Nanobody designs against a Mycobacterium avium complex PemK/MazF toxin

The target is a type II toxin-antitoxin system PemK/MazF family toxin from Mycobacterium avium complex.

Target sequence: MNRAMQSNVYRVDFGRGPTPWVVLSNDSRNRNLDTVLAARITTTTTNARPPTVVPLNAADPVSGYVLVDDIVQLYHDELTEPFGSLSLPTMREISAALRIALP

Starting nanobody, numbered sequentially: QVQLVESGGGLVQAGGSLTLSCVASGRISNINAMGWFRQAPGKEREFVAAIGWSSGSTNYADSVKGRFTISRDDAKNTVYLQMNSLKPEETAVYYCAATLNLLSPIDPYYYQYWGQGTQVTVSS

Computed backbone of the complex, before any changes:
Amino acid sequence: MNRAMQSNVYRVDFGRGPTPWVVLSNDSRNRNLDTVLAARITTTTTNARPPTVVPLNAADPVSGYVLVDDIVQLYHDELTEPFGSLSLPTMREISAALRIALP
Amino acid sequence: QVQLVESGGGLVQAGGSLTLSCVASGRISNINAMGWFRQAPGKEREFVAAIGWSSGSTNYADSVKGRFTISRDDAKNTVYLQMNSLKPEETAVYYCAATLNLLSPIDPYYYQYWGQGTQVTVSS
Repeated sequence: MNRAMQSNVYRVDFGRGPTPWVVLSNDSRNRNLDTVLAARITTTTTNARPPTVVPLNAADPVSGYVLVDDIVQLYHDELTEPFGSLSLPTMREISAALRIALP
Repeated sequence: QVQLVESGGGLVQAGGSLTLSCVASGRISNINAMGWFRQAPGKEREFVAAIGWSSGSTNYADSVKGRFTISRDDAKNTVYLQMNSLKPEETAVYYCAATLNLLSPIDPYYYQYWGQGTQVTVSS
């Protein structure tokens, strides 16, 4: 069984084409439970960017934005198309955004 | 994957009632909420009602409070929308939707799974 790890990016298809998602949950949870928590990565944004939207940078494997408040629970076997991992600076910004989204 | 199939749409006179059904199948165990949205011609898809999958907590758009009731049959994995005192402006395609989002949103952008829609027409 594939085990998704924190910071890993996957393409996930809910029936309307694959979209990228990043695993947010810590690796203790990821190893011990059937599911992970993940957030959407999108190329769409507005001029007024809320604090829960984290921009990606050149060190990240994809371009766009992480929508930290778009958190879903996914089974490990739904995360079959790996697409790299987000950089440590990006993951630190995501952690800060999570404190805002999940007070 | 999750499949959603709506039924129960049709033509009804103003002031009448109609019950919509939505059957969920597939990998439904990680669904957080199911709900109903509607879209009239030329308008944006709007939230109608939602029910928490495990909690059973309900949420309604202000425009339908007191007239519409969302409920669920756990044994059949089916969500119902009882619509009473229907108004002509409620003519729309009604969509069943399911979200995996943990924050139980009302914005259609955060719903991952959608049915094909069922037409409701309220004549005056």

All structures here are computed, and the binding outcomes are judged from those models rather than measured.

The first design puts threonine in place of the binder's Ser29, asparagine in place of Leu100 and phenylalanine in place of Tyr113. Ser29, in CDR1, hydrogen-bonds to target Tyr75. In CDR3, Leu100 lies against target Phe14 and Val72, and Tyr113 against Phe14. The mutations are predicted to destabilize the complex greatly, so the starting sequence remains the reference, the best design so far. No reliable binding arrangement emerges, though a polar asparagine plausibly suits that hydrophobic patch poorly.

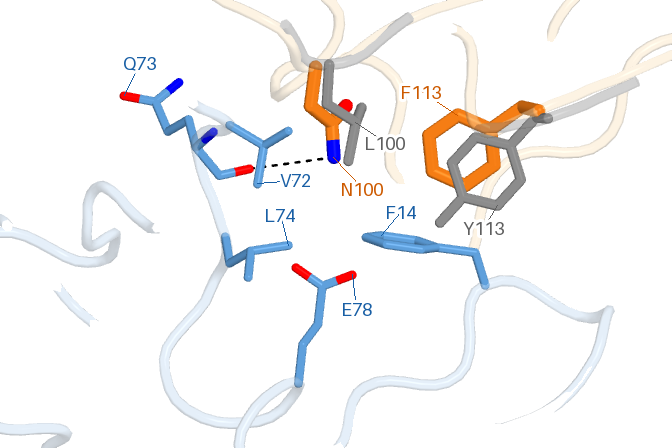
Asparagine at 100 and phenylalanine at 113 near target Phe14 and Val72, with old side chains gray, new ones orange and target residues blue. Only one of the repeated predictions is pictured each time, with dashes for its possible hydrogen bonds; the discussion ignores those that don't recur across predictions.

Next come glutamine in place of Tyr110, which rests on target Asp70, and leucine in place of Tyr113, beside target Phe14. This pair is predicted to destabilize the complex severely. The binder's placement is uncertain, and the loss of either aromatic ring could be responsible.

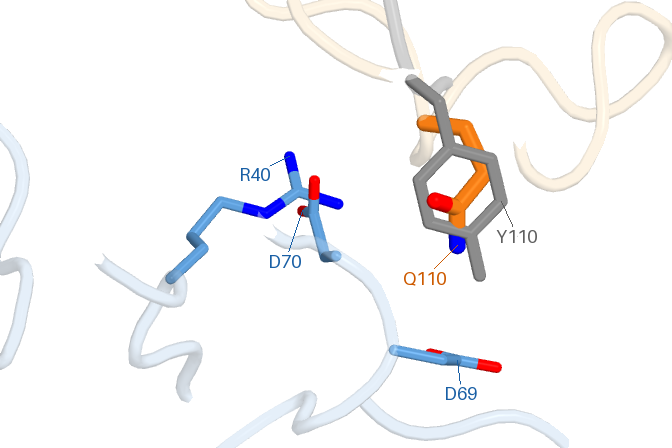
Glutamine in place of Tyr110, with target Arg40, Asp69 and Asp70.

Another design has proline in place of Asn30, phenylalanine in place of Tyr109 and tryptophan in place of Tyr110. Asn30 hydrogen-bonds to the backbone of target Gln73 and touches Tyr75, Tyr109 meets target Arg40 and Leu67, and Tyr110 meets target Asp70. The set is predicted to destabilize the complex. Without a trustworthy model of the interface, the cause stays open.

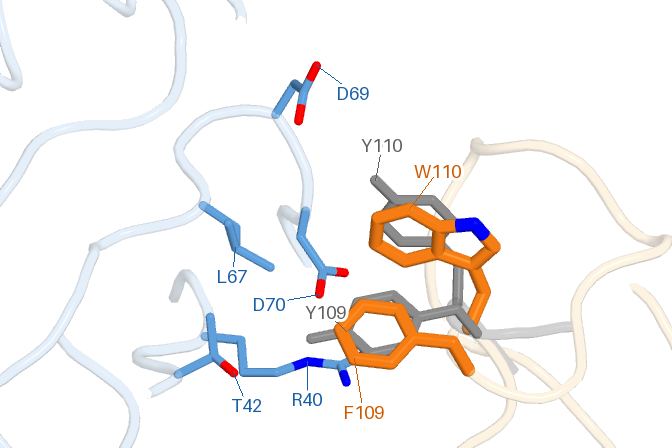
Phenylalanine at 109 and tryptophan at 110, with target Arg40, Leu67 and Asp70.

Lysine in place of Gly52, in CDR2, and leucine in place of Ile106, in CDR3, alter positions with no lasting target contact. They are predicted to stabilize the complex, and both enter the reference. Neither new residue engages the target, so contacts do not explain the gain.

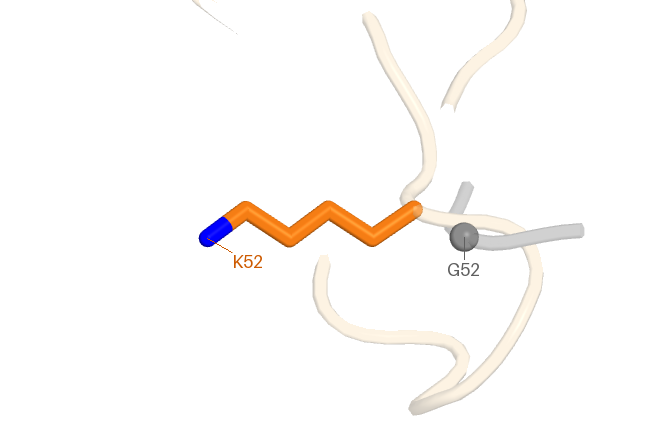
Lysine in place of Gly52, with no target residue near enough to draw.

Leucine in place of Asn30 removes a side chain hydrogen-bonded to the backbone of target Gln73. This single mutation is predicted to stabilize the complex and is carried forward. The leucine nestles against target Thr35, Gln73, Leu74 and Tyr75, suggesting that nonpolar contact with these strands is worth more than the hydrogen bond.

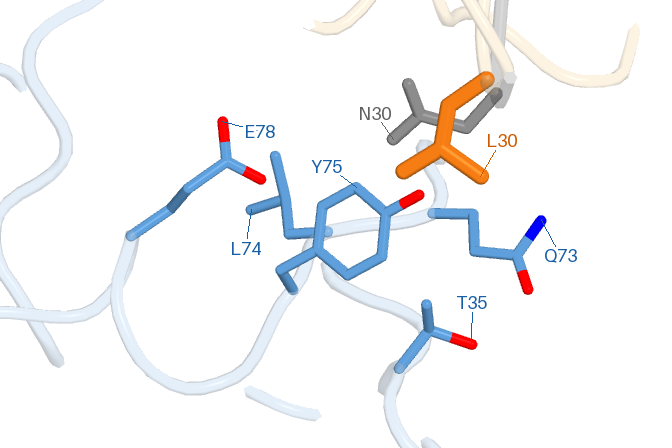
Leucine in place of Asn30, with target Thr35, Gln73, Leu74 and Tyr75.

Valine in place of Ile31, leucine in place of Trp53 and isoleucine in place of Pro105 change one residue in each CDR, none in steady contact with the target. The prediction is a strongly destabilized complex. The replacements make no steady contact either, while binder Tyr110 loses touch with target Asp69. An indirect change in loop shape is possible.

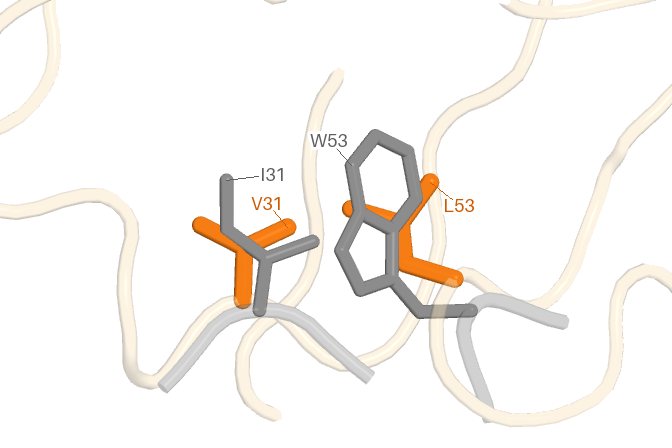
Valine at 31 and leucine at 53, with no target residue near enough to draw.

Asparagine returns in place of Leu30, the residue lying across target Thr35 and Gln73 to Tyr75, together with glutamate in place of Pro108, which has no steady target contact. The design is predicted to destabilize the complex. Asn30 hydrogen-bonds to target Gln73 but misses Thr35 and Leu74, and Glu108 finds no partner. Lost leucine packing is the likely cost.

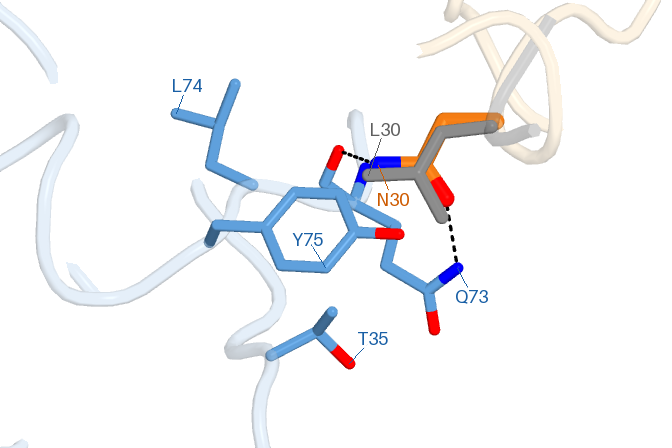
Asparagine in place of Leu30, with target Thr35, Gln73, Leu74 and Tyr75.

The same asparagine in place of Leu30 is then paired with glycine in place of Ser104, a CDR3 residue without steady target contact. These mutations are predicted to destabilize the complex. Asn30 holds only the backbone of target Gln73, and Gly104 makes no contact. Binder Leu103 newly reaches target Ile71, but this apparently cannot offset losing Leu30.

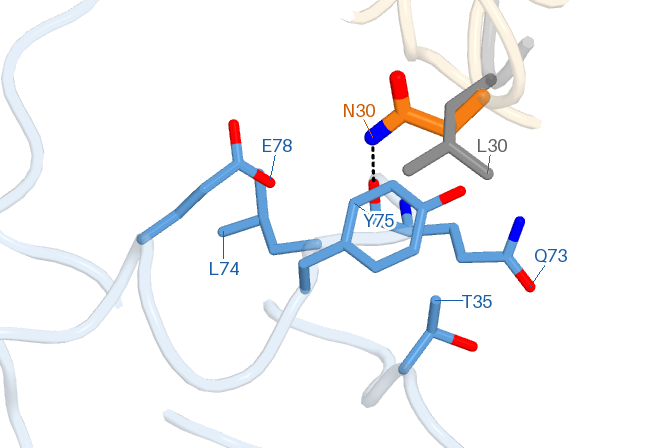
Asparagine in place of Leu30, with target Thr35, Gln73, Tyr75 and Glu78.

Valine in place of Ser29, the hydrogen-bond partner of target Tyr75, comes with leucine in place of Gln112, which leans on target Phe14. A large destabilization of the complex is predicted. Leu112 adds contact with target Trp21, but Val29 cannot make the serine's bond and only grazes Tyr75. Binder Leu30 also leaves target Thr35 and Leu74, and binder Leu100 leaves Phe14, so the harm may come from disturbing neighbouring contacts.

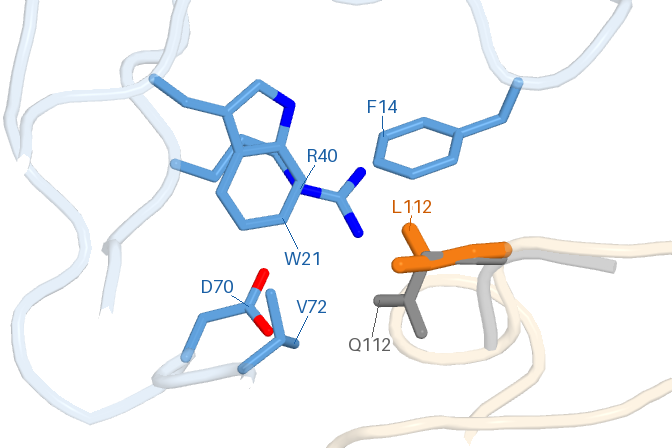
Leucine in place of Gln112, with target Phe14, Trp21 and Val72.

The next design has tyrosine in place of Asn101, which hydrogen-bonds to target Asp70 and the Asp69 backbone, and serine in place of Tyr113, which touches target Phe14. It is predicted to destabilize the complex sharply. The model settles on no dependable orientation. Losing the compact hydrogen-bonding amide, the ring beside Phe14, or both could explain this.

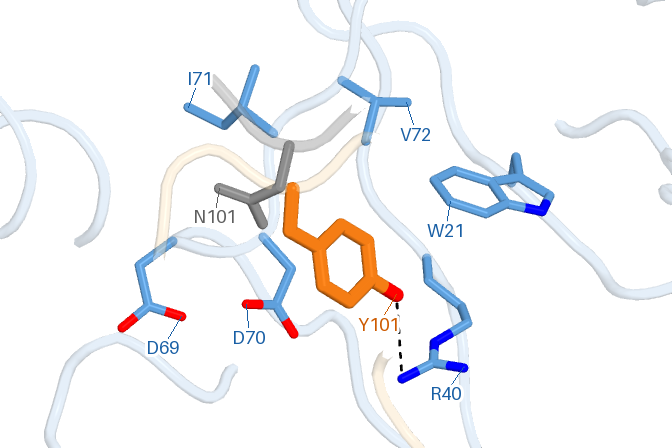
Tyrosine in place of Asn101, with target Asp69, Asp70 and Ile71.

Lysine in place of Arg27 changes a CDR1 residue that lies on target Tyr75 and forms a salt bridge with Asp77. Alongside it, phenylalanine in place of Leu100 changes the contact with target Phe14 and Val72. The complex is predicted to be greatly destabilized. Lys27 keeps the salt bridge but not the Tyr75 contact, while Phe100 touches the same residues as leucine. Arginine's flat end may matter, or the phenyl ring may fit poorly.

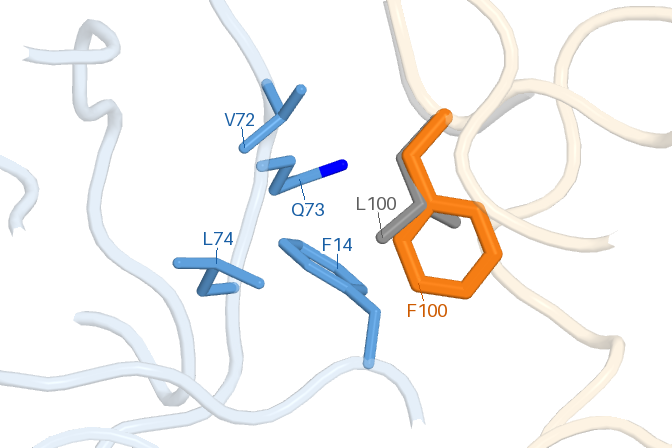
Phenylalanine in place of Leu100, with target Phe14 and Val72.

Isoleucine in place of Pro105, glutamate in place of Pro108 and phenylalanine in place of Tyr111 affect CDR3 residues with no steady target contact. Together they are predicted to stabilize the complex, and this design becomes the reference. Ile105 now touches target Asp69, while Glu108 and Phe111 stay clear. Binder Leu102 gains target Val72, although binder Leu30 loses target Thr35 and binder Asn101 loses its bond to target Asp70. Removing prolines may let the loop settle differently, but Ile105 and Glu108 each appeared in an unfavorable design earlier, so no single mutation can take the credit.

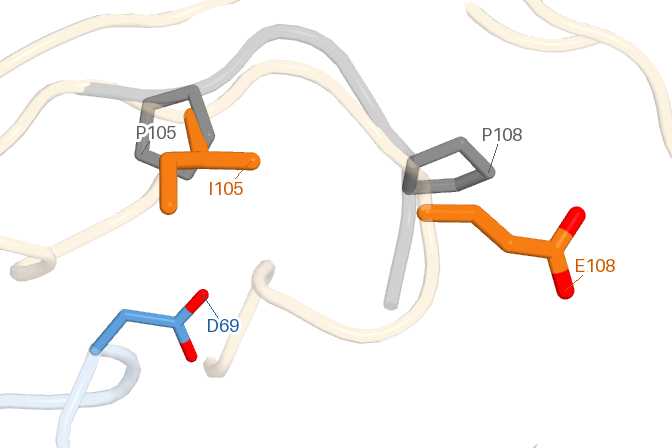
Isoleucine at 105 and glutamate at 108, with target Asp69.

Glycine in place of Ser104, which lacks steady target contact, is now combined with threonine in place of Tyr109. That tyrosine lies on target Arg40 and Leu67, hydrogen-bonds to Thr42 and bonds to Arg40 through its own backbone. The pair is predicted to stabilize the complex, and both mutations are kept. Thr109 retains only the backbone bond, and Gly104 touches nothing on the target. However, binder Asn101 regains target Asp70, binder Leu102 reaches target Gln73, and binder Leu103 reaches target Ile71. The smaller residues may help the middle of CDR3 sit against the target strand.

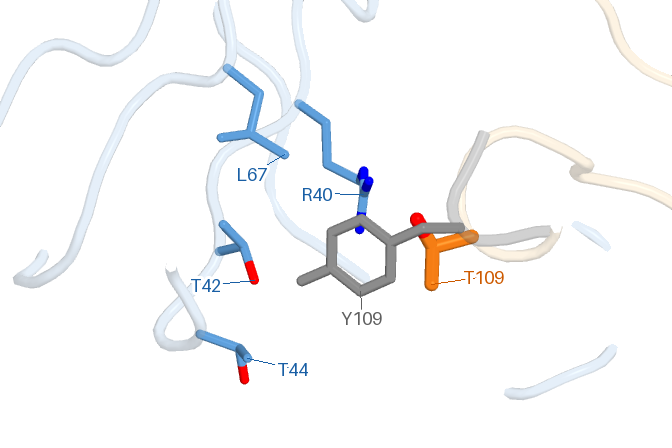
Threonine in place of Tyr109, with target Arg40, Thr42 and Leu67.

Threonine in place of Ser29, bonded to target Tyr75, accompanies proline in place of Tyr110, which covers target Asp69 and Asp70 and hydrogen-bonds to Asp69. This is predicted to destabilize the complex substantially. Thr29 keeps its bond, and binder Leu30 gains target Leu74, but Pro110 reaches only Asp70. Binder Asn101 and Ile105 also lose Asp69, and binder Leu102 loses target Gln73, making the proline the likelier cause.

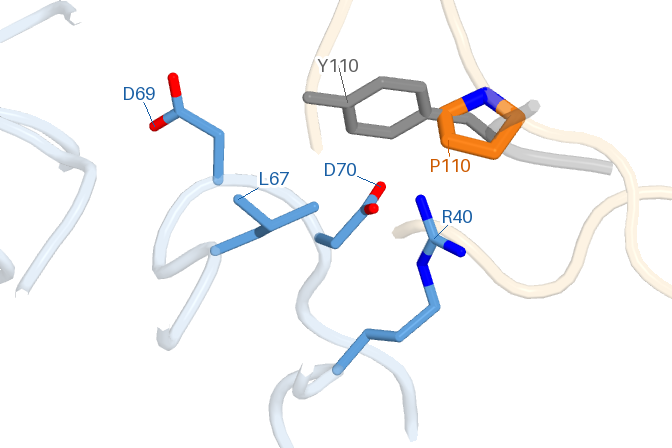
Proline in place of Tyr110, with target Arg40, Asp69 and Asp70.

Another design carries lysine in place of Leu100, phenylalanine in place of Leu102 and valine in place of Ile105. On the target, Leu100 touches Phe14 and Val72, Leu102 runs along Ile71 to Gln73 with a backbone bond to Ile71, and Ile105 touches Asp69. The mutations are predicted to destabilize the complex heavily. Lys100 trades Phe14 for a salt bridge with target Glu78, Phe102 loses Val72, and Val105 scarcely reaches Asp69. The charge pair seems unable to repay the lost packing.

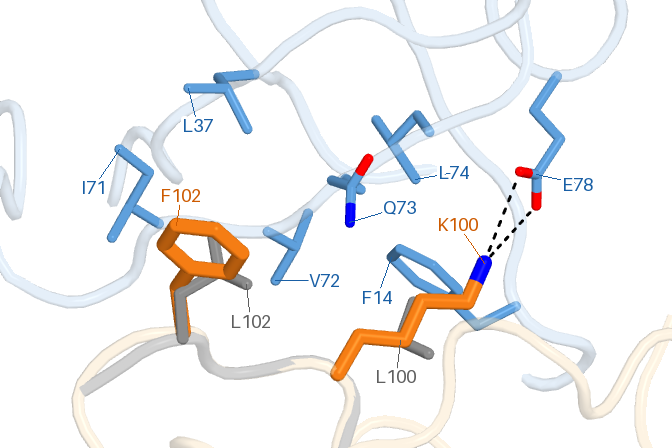
Lysine at 100 and phenylalanine at 102, with target Phe14, Ile71, Val72 and Glu78.

Tryptophan in place of binder Leu102, on target Ile71 to Gln73, is joined by valine in place of Gln112, on target Phe14. The predicted effect is a much destabilized complex. Trp102 keeps Ile71 and its backbone bond and reaches target Leu37, but gives up Val72 and Gln73. Val112 adds target Trp21, while binder Leu103 loses Ile71. The large ring may displace the loop, though the valine could also contribute.

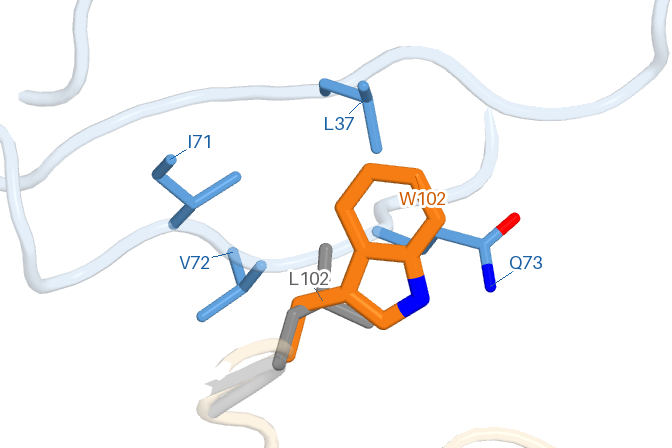
Tryptophan in place of binder Leu102, with target Leu37, Ile71, Val72 and Gln73.

Tyrosine in place of Leu30 and tryptophan in place of Leu103 enlarge two contacts. Leu30 currently meets target Thr35, Gln73 and Tyr75, and Leu103 meets target Asp69, Ile71 and Leu102. The design is predicted to destabilize the complex greatly. Both rings keep those partners, but binder Ser29 loses its bond to Tyr75, and binder Leu102 loses target Val72 and Gln73. The added bulk may push neighbours out of position.

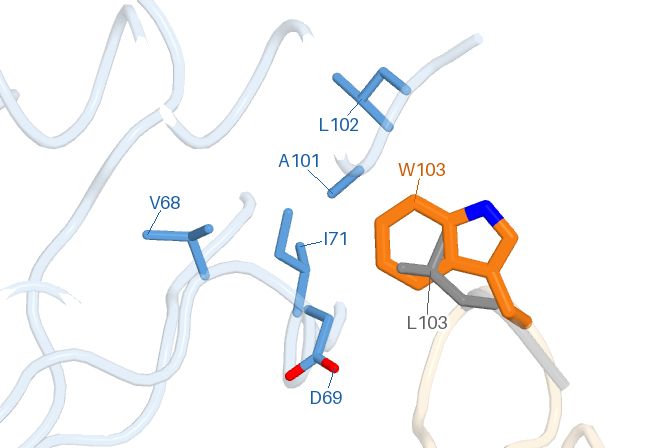
Tryptophan in place of Leu103, with target Asp69, Ile71 and Leu102.

Serine in place of Leu100 shortens the side chain lying on target Phe14 and Val72. On its own, it is predicted to destabilize the complex. Ser100 touches only Val72, the binder's hydrogen bonds from Ser29 to target Tyr75 and from Asn101 to target Asp70 disappear, and binder Leu102 leaves target Gln73. Leucine probably helps seat the wider interface.

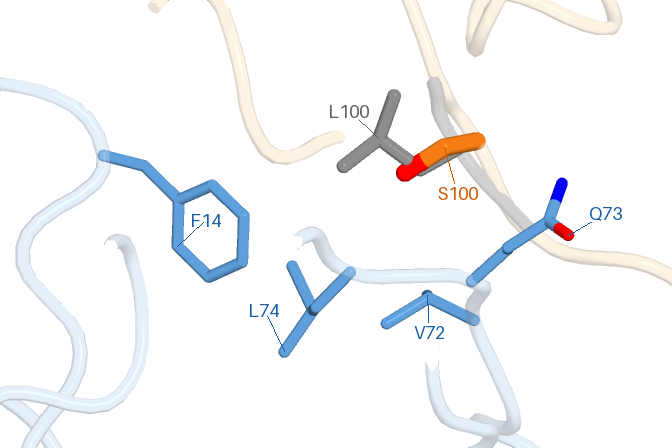
Serine in place of Leu100, with target Phe14 and Val72.

Valine in place of Leu103 trims the residue resting on target Asp69, Ile71 and Leu102. This mutation alone is predicted to destabilize the complex severely. Val103 merely brushes those residues and target Ala101, suggesting that the patch needs leucine's reach as well as its hydrophobicity.

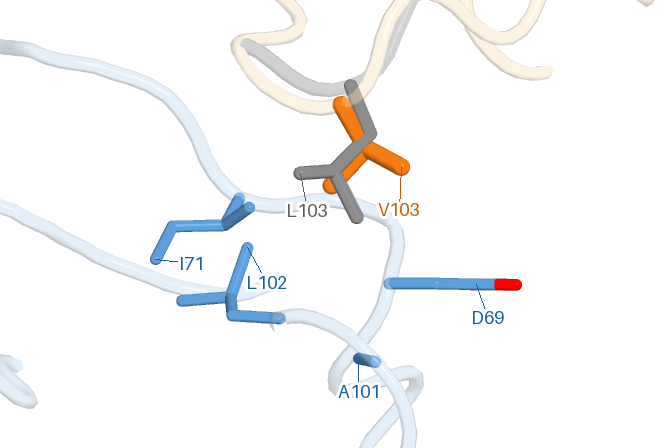
Valine in place of Leu103, with target Asp69, Ile71, Ala101 and Leu102.

The best design overall carries Leu30, Lys52, Gly104, Ile105, Leu106, Glu108, Thr109 and Phe111. It is predicted to stabilize the complex greatly relative to the start, and its interface is modelled with confidence.

Final sequence: QVQLVESGGGLVQAGGSLTLSCVASGRISLINAMGWFRQAPGKEREFVAAIKWSSGSTNYADSVKGRFTISRDDAKNTVYLQMNSLKPEETAVYYCAATLNLLGILDETYFQYWGQGTQVTVSS

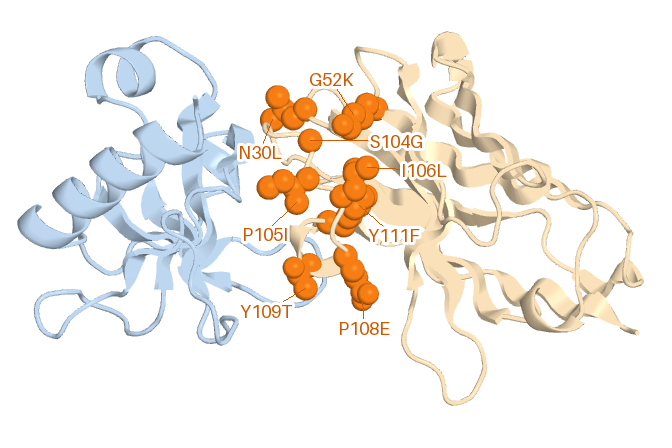
The final complex, with the target pale blue, the binder pale orange and side chains that differ from the start as orange spheres.

The predictions favor a binder that lays leucines along the target's Ile71 to Tyr75 strand and the surfaces beside it: Leu30 on target Thr35, Gln73 and Tyr75, Leu100 on target Phe14 and Val72, and Leu103 on target Asp69, Ile71 and Leu102. Single mutations support each of these. Binder Leu102, which pairs its backbone with target Ile71, also appears to suit its place.

On evidence from combined mutations, the predictions also favor keeping Arg27 and Ser29 at target Tyr75, with the arginine bridging to Asp77. The same holds for hydrogen-bonding Asn101 and Tyr110 at target Asp69 and Asp70, and for Gln112 and Tyr113 beside target Phe14. Position 109 can be small, since its bond to target Arg40 uses the backbone. They disfavor shorter or polar side chains at the leucine positions, and every design with an aromatic ring at one of those positions is predicted to be less stable, as is the one with proline at 110. An added contact or salt bridge is unlikely to help if the existing packing is lost.